# Designing an antibody against translation initiation factor 1A

The target is translation initiation factor 1A from the TACK group: MAEEEEERQELRLPADNEVIGVVTRLLGYDRLEVKCADGYTRIARIPGKFKKKVWFREGDIVLVAPWDFQAHSKADVVWRYSRDEVKELERRGLLKFLEQSL

The starting antibody Fv, numbered sequentially along each chain: VH: QVHLVQSGAEVKEPGSSVTVSCKASGGDFRKMYISWVRQAPGQGLEWMGGIHPLLRDATSAQRFQGRVTFTADESTTTVYMDLSSLRSDDTAVYYCARIRSMIDDPDVIRPLYVIDSWGQGTLVTVSS VL: EIVMTQSPATLSLSSGERATLSCRASRSVDDFLAWYQQKPGQAPRLLIYDASTLATGFSARFAGSGSGTEFTLTISSLQSEDSAIYYCQQLDDDRIITFGQGTKVEIK

Modelled complex:
């Protein structure tokens, strides 16, 4: 009961201007290629507020905020989901976009 | 090892423009971020901005916005810095420099950023 | 913007002496601090990163320490080839790079 409520309260969900995606390529420096749940593939920037404790790999599930300009191609990373958080997103059906075939 | 080789010294008149080239070798050019730092005679280092060559995504320091443009050519692994409306206080040595975002692991981006490679510098003199 | 302040401006010492250079950040940069060495007529070279990790090609006479806002570069036994200007550097949350103004190390 309390653990479930804490997990739901702590799970970062997309705001209206945010979308979940998967890191498909590391582009060097602070750039990632992210395939997003809304069908767009974006180049996402890793903002400086991320510290060296938050590392990024291909396959990571992230939350991105598309830029005001070039919103279909550019975004900022706002969150990197932990393994446990990814399991919860999957349970809620928020990762179905990953089942899209090639 | 990444190596950065810059174009030669230039003497320019006020109001004109200059383009400094920076050829990179010894790494994956498409994953580099090439920054530009200048140094006026007897002065410290001043960051100007940089570019991600693959994406051609450029950032300029605010004091240079409107005057500086960064471009890249993948086929020649060369980055260009173009500074316009030159004035006498633009006289400086201009360095290209790679900012490193990974620590010897291509499978991870660790947000750790240092300049680990510098070009030899290009003196631009703006005469009055 | 994070302001990096170095002291002293110039450090004049005899060969073999211990040199101590300071760098203060206007707010915490954790250990994301680099030091660069620049000799006359040359480009800067990365000397220290992560506050204390020595870059390849430098003698163990160079040591970096500190975290947060206070950082130190030490040269344990100053040699003539260590005569240079030393800059500390950080990159902030908005990817703005700032350098300290430099400390010139001279041999008497």
């Amino acid at each position: 009961m309390a653990e479930e409520e804490e997990e739901r309260q702590e799970l970062r969900l997309p705001a209206d201007n945010e979308v979940i995606g998967v890191v498909t390529r590391l582009l060097g420096y602070d750039r990632l290629e992210v395939k997003c749940a809304d069908g767009y593939t974006r180049i996402a920037r890793i903002p400086g507020k991320f510290k060296k404790k938050v590392w990024f790999r291909e396959g990571d599930i992230v939350l991105v905020a598309p830029w005001d300009f070039q919103a279909h191609s550019k975004a900022d990373v706002v969150w990197r989901y932990s393994r446990d958080e990814v399991k919860e997103l999957e349970r809620r059906g928020l990762l179905k976009f990953l089942e899209q075939s090639l | 090892q990444v190596h950065l080789v810059q174009s030669g010294a230039e003497v320019k008149e006020p109001g004109s423009s200059v383009t400094v080239s920076c050829k990179a070798s010894g790494g994956d050019f498409r994953k580099m971020y090439i920054s530009w730092v200048r140094q006026a005679p007897g002065q410290g280092l001043e960051w100007m901005g940089g570019i991600h060559p693959l994406l051609r995504d450029a950032t300029s320091a605010q004091r240079f916005q409107g005057r500086v443009t960064f471009t890249a050519d993948e086929s020649t692994t060369t980055v260009y810095m173009d500074l316009s409306s030159l004035r006498s206080d633009d006289t400086a040595v201009y360095y290209c420099a790679r900012i490193r975002s990974m620590i010897d692991d291509p499978d991870v981006i660790r947000p750790l950023y240092v300049i680990d490679s510098w070009g030899q510098g290009t003196l631009v003199t703006v005469s009055s | 913007e994070i302001v990096m302040t170095q002291s002293p401006a110039t450090l004049s010492l005899s060969s073999g002496e211990r040199a101590t250079l300071s760098c203060r950040a206007s707010r915490s940069v954790d250990d994301f601090l680099a030091w660069y060495q620049q000799k006359p007529g040359q480009a800067p070279r990365l000397l220290i990163y992560d506050a204390s990790t020595l870059a390849t090609g430098f003698s163990a006479r160079f040591a970096g320490s500190g975290s947060g806002t206070e950082f130190t570069l030490t040269i344990s036994s100053l040699q003539s080839e260590d005569s240079a200007i030393y800059y500390c550097q950080q990159l902030d949350d908005d990817r703005i790079i700032t350098f300290g103004q430099g400390t010139k190390v001279e041999i008497k």

All structures and binding effects here are computed predictions, not laboratory measurements.

## Around target Tyr29, Arg31 and Lys52

Q: What do heavy-chain Tyr33Lys and Asp57Glu do?

A: They are expected to reduce affinity. Originally, heavy-chain Tyr33 rests against target Tyr29, and heavy-chain Asp57 forms a salt bridge with target Arg31. The variant cannot be placed reliably, so its contacts are unknown.

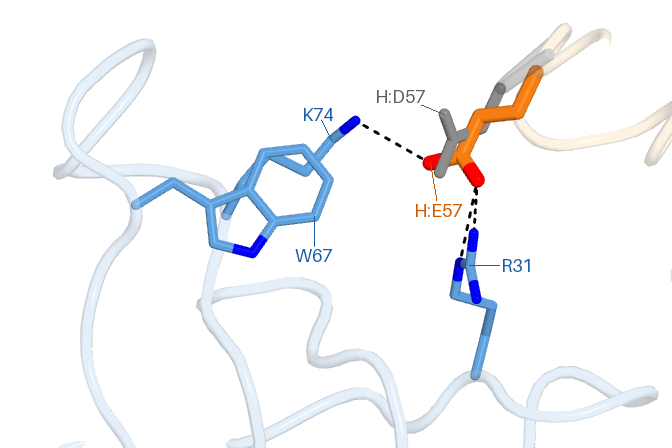
Heavy-chain Asp57Glu, with the old side chain gray, the new one orange, and target Arg31, Trp67 and Lys74 blue. Only one of the repeated predictions is pictured each time, with dashes for its possible hydrogen bonds; some don't hold up in repeat predictions, and the text doesn't count them.

Q: What about heavy-chain Tyr33Phe and Ile99Leu?

A: This pair is predicted to destabilize the complex. Both original residues touch target Tyr29. The missing hydroxyl or shifted branch may matter, but no dependable structure shows which.

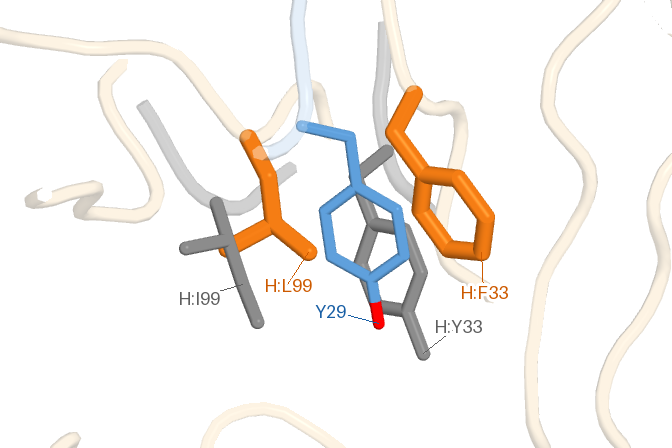
Heavy-chain Tyr33Phe and Ile99Leu beside target Tyr29.

Q: How do heavy-chain Val108Pro and Tyr113Asn fare?

A: The variant is less likely to bind, by the model. The original valine contacts target Trp55 and Arg57, and the tyrosine covers target Tyr29 and Asp30. The new arrangement is uncertain, though proline restricts the backbone and asparagine offers less surface.

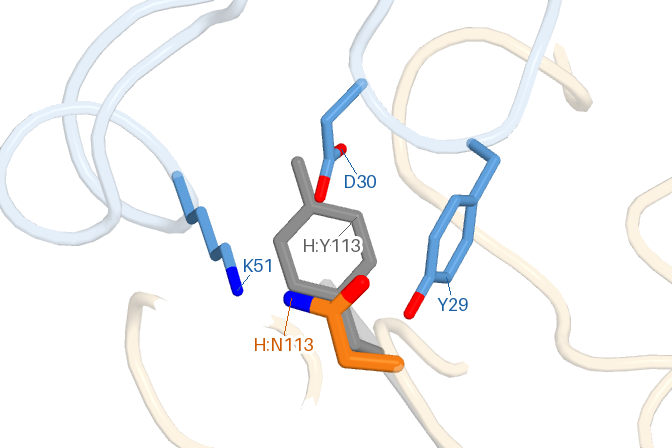
Heavy-chain Tyr113Asn with target Tyr29, Asp30 and Lys51.

Q: What follows from light-chain Phe32Trp and Asp50Trp?

A: Predicted affinity falls. The phenylalanine lies against target Lys52, which the aspartate only grazes. Two tryptophans might crowd that lysine, but the model settles on no clear placement.

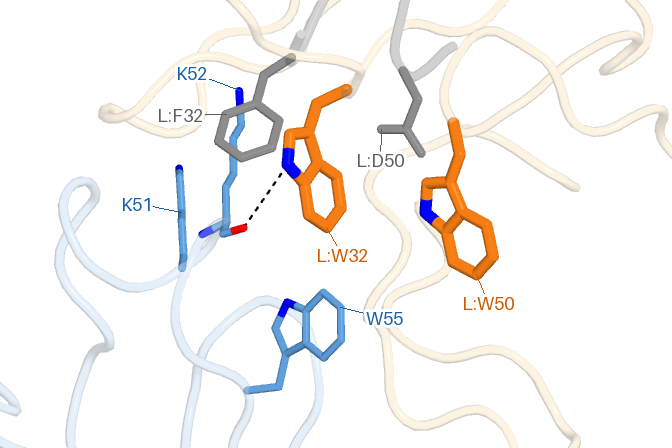
Light-chain Phe32Trp and Asp50Trp with target Lys51, Lys52 and Trp55.

Q: And heavy-chain Asp57Glu with light-chain Phe32Met?

A: Expected affinity is about unchanged, and the start remains the running best. Glutamate bridges to target Lys74 as well as Arg31, while methionine preserves contact with target Lys52. This hints that heavy-chain Tyr33Lys is the first round's liability.

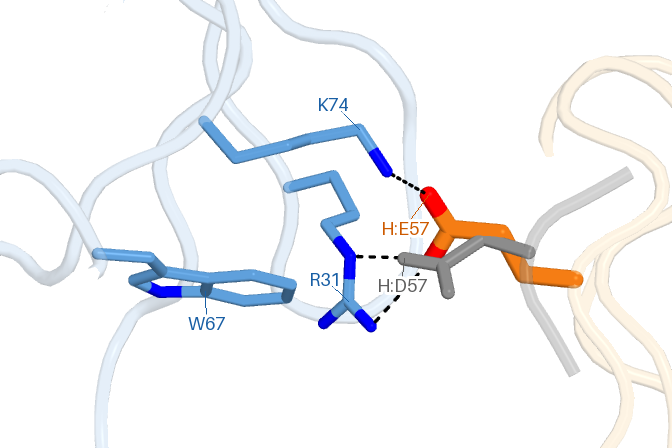
Heavy-chain Asp57Glu with target Arg31, Trp67 and Lys74.

Q: What happens with heavy-chain Arg110Tyr and light-chain Leu91Glu?

A: They are expected to enhance affinity greatly, and both enter the running best. Tyrosine keeps arginine's contacts with target Lys52 and Trp55, adds target Lys53, and hydrogen-bonds to the Lys52 backbone. Glutamate hydrogen-bonds to target Tyr29, which leucine scarcely reaches. Elsewhere, heavy-chain Leu112 meets target Lys52, while heavy-chain Leu55 leaves target Leu27. Both substitutions make the binder more negative, which plausibly suits this lysine-rich surface, but neither can be credited alone.

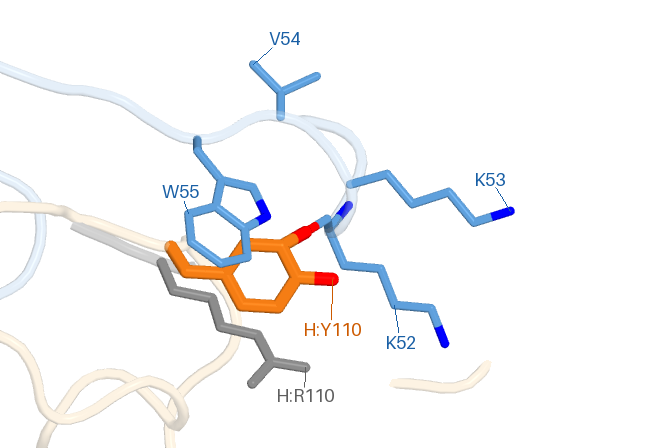
Heavy-chain Arg110Tyr with target Lys52, Lys53, Val54 and Trp55.

## The CDR-H3 and CDR-L3 loops

Q: What do heavy-chain Pro106Lys and light-chain Asp92Arg bring?

A: They are predicted to destabilize the complex severely. The proline only brushes target Leu26, and the aspartate target Gly48. Added positive charge may repel this basic site, though no reliable structure confirms it.

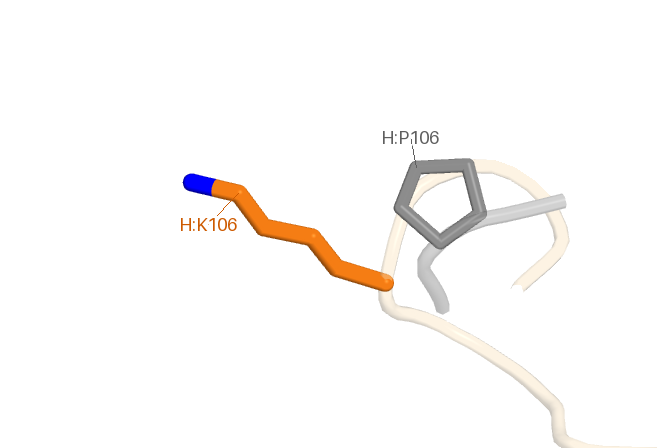
Heavy-chain Pro106Lys, with no target residue near enough to draw.

Q: How about heavy-chain Tyr110Asn with light-chain Arg95His?

A: Binding becomes far less likely, by the model. Asparagine hydrogen-bonds to the target backbone at Lys52 and Val54, but of the tyrosine's packing partners it retains only target Trp55. Histidine trades the salt bridge with target Asp30 for a hydrogen bond and packing, and loses the bond to target Ile46's backbone. Heavy-chain Pro111 also leaves target Phe56. This round cannot apportion the cost.

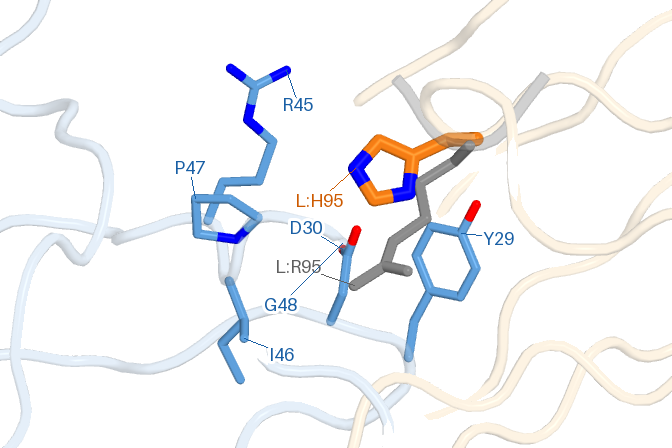
Light-chain Arg95His with target Asp30, Arg45 and Ile46.

Q: Where do heavy-chain Ile109Trp and light-chain Phe32Tyr lead?

A: Expected affinity drops sharply. Isoleucine nestles against target Leu26, Gly28 and Ile46, its backbone bonded to that of target Phe56. Tryptophan loses all this, probably through bulk, and neighbouring heavy-chain Val108 and Pro111 shed contacts too. The tyrosine's added contact with target Lys51 and bond to target Lys52's backbone do not compensate.

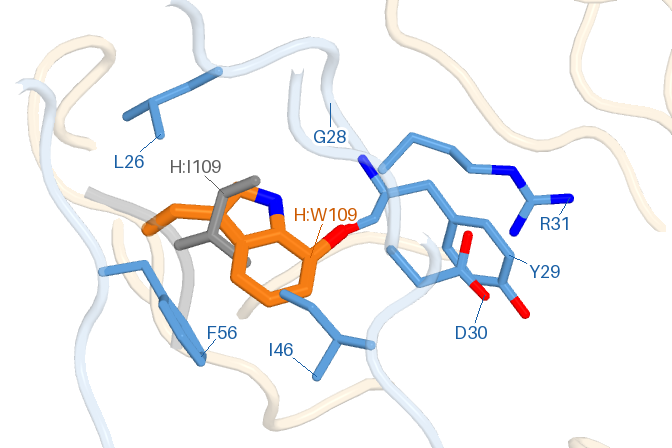
Heavy-chain Ile109Trp with target Leu26, Gly28, Ile46 and Phe56.

Q: What comes of heavy-chain Val108Gly and light-chain Arg95Gly?

A: The predicted complex is much less stable, and its geometry is unresolved. Glycine removes the side chains that meet target Trp55, Arg57 and Asp30, and may also loosen both loops.

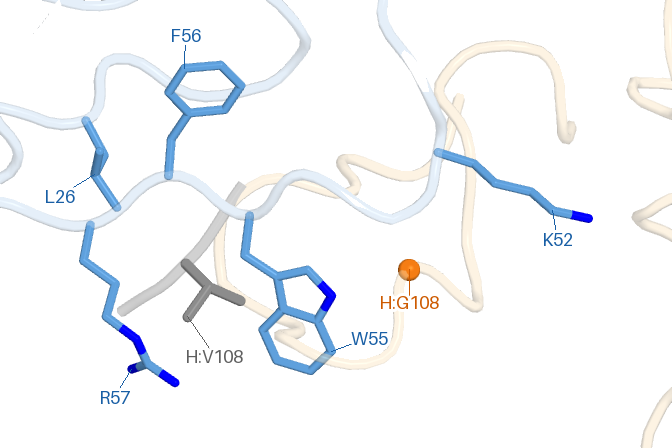
Heavy-chain Val108Gly laid onto the earlier pose, with target Trp55, Phe56 and Arg57.

Q: And heavy-chain Tyr110Leu with light-chain Asp93Ala?

A: These are expected to reduce affinity greatly. Leucine's side chain cannot hydrogen-bond to target Lys52, and alanine offers less surface where aspartate meets target Gly48 and Lys49. Without a trustworthy structure, both explanations remain tentative.

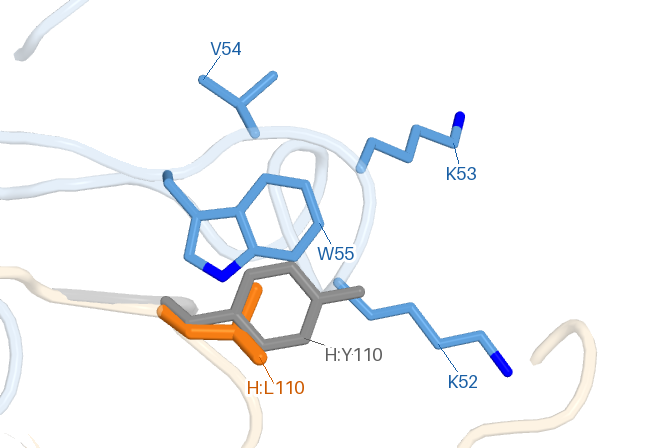
Heavy-chain Tyr110Leu with target Lys52, Lys53, Val54 and Trp55.

Q: What is the effect of heavy-chain Asp57Tyr and light-chain Arg95Ile?

A: The model finds binding far less likely and cannot position the antibody with confidence. Neutral side chains cannot keep the respective salt bridges to target Arg31 and Asp30, a plausible cause.

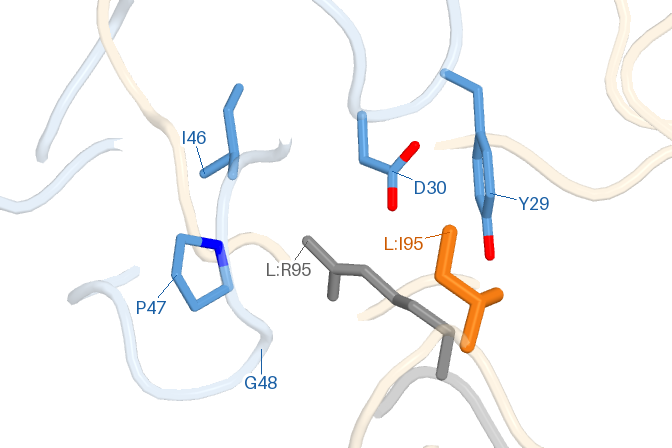
Light-chain Arg95Ile laid onto the earlier pose, with target Asp30, Ile46 and Pro47.

## Facing target Tyr29, Ile46 and Phe56

Q: How do heavy-chain Tyr33Met and Pro111Leu compare with the running best?

A: They are predicted to destabilize the complex markedly. Methionine still touches target Tyr29, and leucine keeps target Ile46 while exchanging target Phe56 for Phe50. Such modest shifts do not explain the loss, though proline's rigidity or tyrosine's ring may matter.

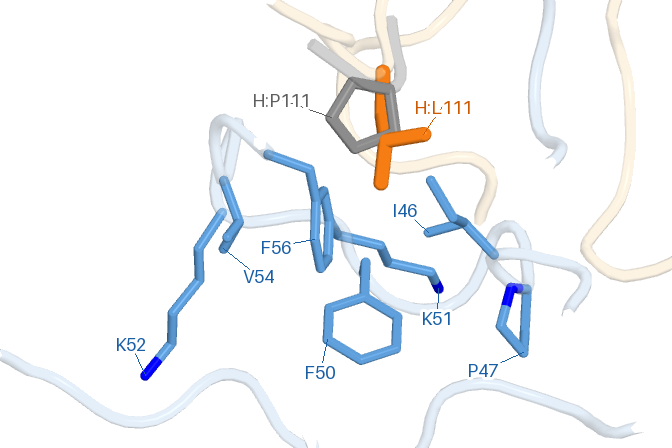
Heavy-chain Pro111Leu with target Ile46, Phe50 and Phe56.

Q: What if heavy-chain Ile109Trp accompanies light-chain Phe32Glu?

A: Predicted affinity falls steeply, with no convincing bound arrangement. Both variants carrying this tryptophan fare poorly, suggesting that it fits badly, although removing the light-chain ring beside target Lys52 could contribute.

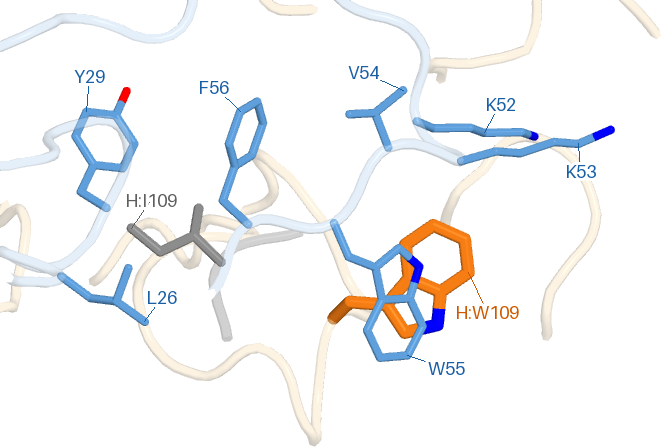
Heavy-chain Ile109Trp laid onto the earlier pose, with target Leu26, Val54, Trp55 and Phe56.

Q: What about heavy-chain Asp107Asn and Pro111Val?

A: The variant is much less likely to bind, by the model. The aspartate only skims the target, whereas the proline sits against target Ile46 and Phe56. Neither replacement holds a steady contact. Heavy-chain Leu112 and light-chain Asp50 also lose interactions with target Lys52, suggesting a wider disturbance.

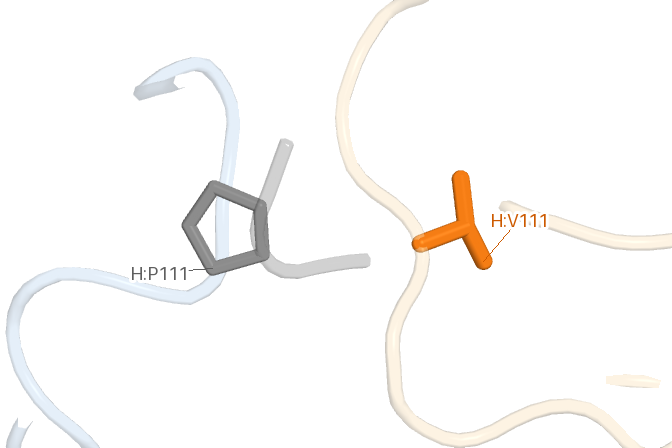
Heavy-chain Pro111Val, with the old binder laid onto the new pose and no target residue close enough to draw.

Q: What do heavy-chain Lys31Asp and Tyr33Arg change?

A: They are expected to reduce affinity substantially. Aspartate gives up lysine's packing against target Leu27 and Gly28, while arginine maintains contact with target Tyr29. Light-chain Arg95 now lies near target Lys51, possibly adding repulsion.

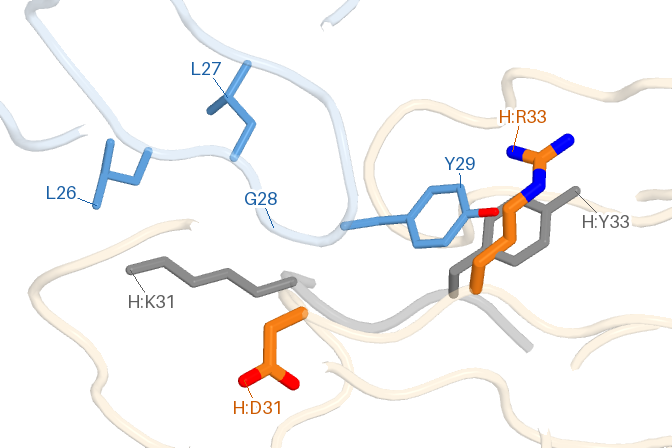
Heavy-chain Lys31Asp and Tyr33Arg with target Leu26, Leu27, Gly28 and Tyr29.

## Beside target Lys52 and Asp30

Q: How do heavy-chain Leu112Trp and light-chain Arg95His fare?

A: They are predicted to stabilize the complex greatly, and both join the running best. Tryptophan offers target Lys52 a broader surface than leucine. Histidine replaces the salt bridge to target Asp30 with a hydrogen bond, lies against target Asp30 and Arg45, and this time keeps the bond to target Ile46's backbone.

Heavy-chain Pro111 gains a backbone bond with target Lys52, and heavy-chain Tyr110 reaches target Val54, although light-chain Asp31 loses its salt bridge to that lysine. The same histidine fares poorly alongside heavy-chain Tyr110Asn, so the accompanying substitution appears to matter.

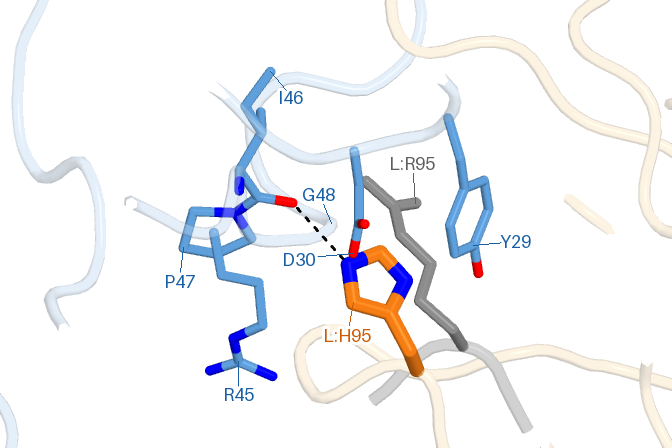
Light-chain Arg95His with target Asp30, Arg45 and Ile46.

Q: What happens with heavy-chain Trp112Tyr and light-chain His95Phe?

A: Expected affinity is much reduced. Tyrosine still meets target Lys52, but phenylalanine cannot form histidine's hydrogen bonds and hardly reaches the target, which may explain the loss. Heavy-chain Tyr110 and light-chain Asp94 also lose contacts, and salt bridges gained with target Lys51 and Lys52 do not compensate.

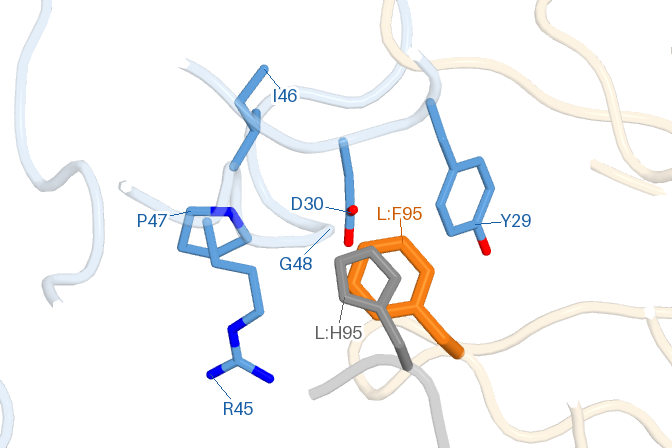
Light-chain His95Phe with target Asp30, Arg45 and Ile46.

## The whole interface

The best design carries heavy-chain Arg110Tyr and Leu112Trp with light-chain Leu91Glu and Arg95His, and is predicted to bind far more strongly than the start.

Its sequence: VH: QVHLVQSGAEVKEPGSSVTVSCKASGGDFRKMYISWVRQAPGQGLEWMGGIHPLLRDATSAQRFQGRVTFTADESTTTVYMDLSSLRSDDTAVYYCARIRSMIDDPDVIYPWYVIDSWGQGTLVTVSS VL: EIVMTQSPATLSLSSGERATLSCRASRSVDDFLAWYQQKPGQAPRLLIYDASTLATGFSARFAGSGSGTEFTLTISSLQSEDSAIYYCQQEDDDHIITFGQGTKVEIK

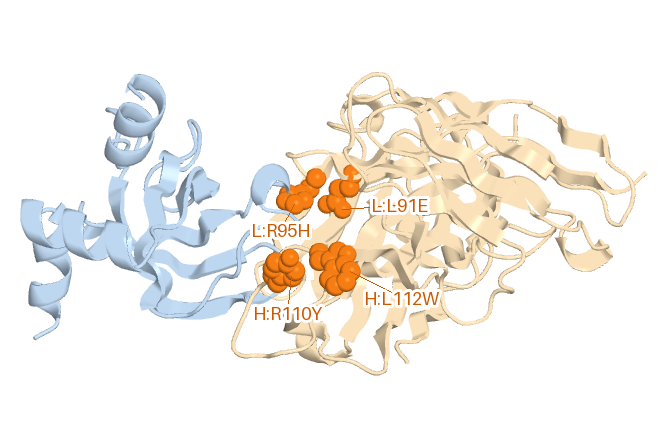
The final complex, with the target pale blue, the binder pale orange, and side chains that differ from the start as orange spheres.

The predictions favor a heavy-chain CDR-H3 that combines compact hydrophobic residues with aromatic ones. Its Ile109 and Pro111 fit against target Ile46 and Phe56, its Val108 meets target Trp55, and its Tyr110 and Trp112 cover target Lys52. Heavy-chain Tyr33, Ile99 and Tyr113 surround target Tyr29.

They also favor polar partners: light-chain Glu91 for target Tyr29, a hydrogen-bonding residue such as light-chain His95 for target Asp30 and the Ile46 backbone, and an acid at heavy-chain 57 for target Arg31 and Lys74.

Because the substitutions come in pairs, these individual preferences remain inferences. With that caution, the predictions argue against adding positive charge, putting tryptophan at heavy-chain 109, replacing heavy-chain Tyr33, Tyr110 or Pro111, or placing a nonpolar residue at light-chain 95.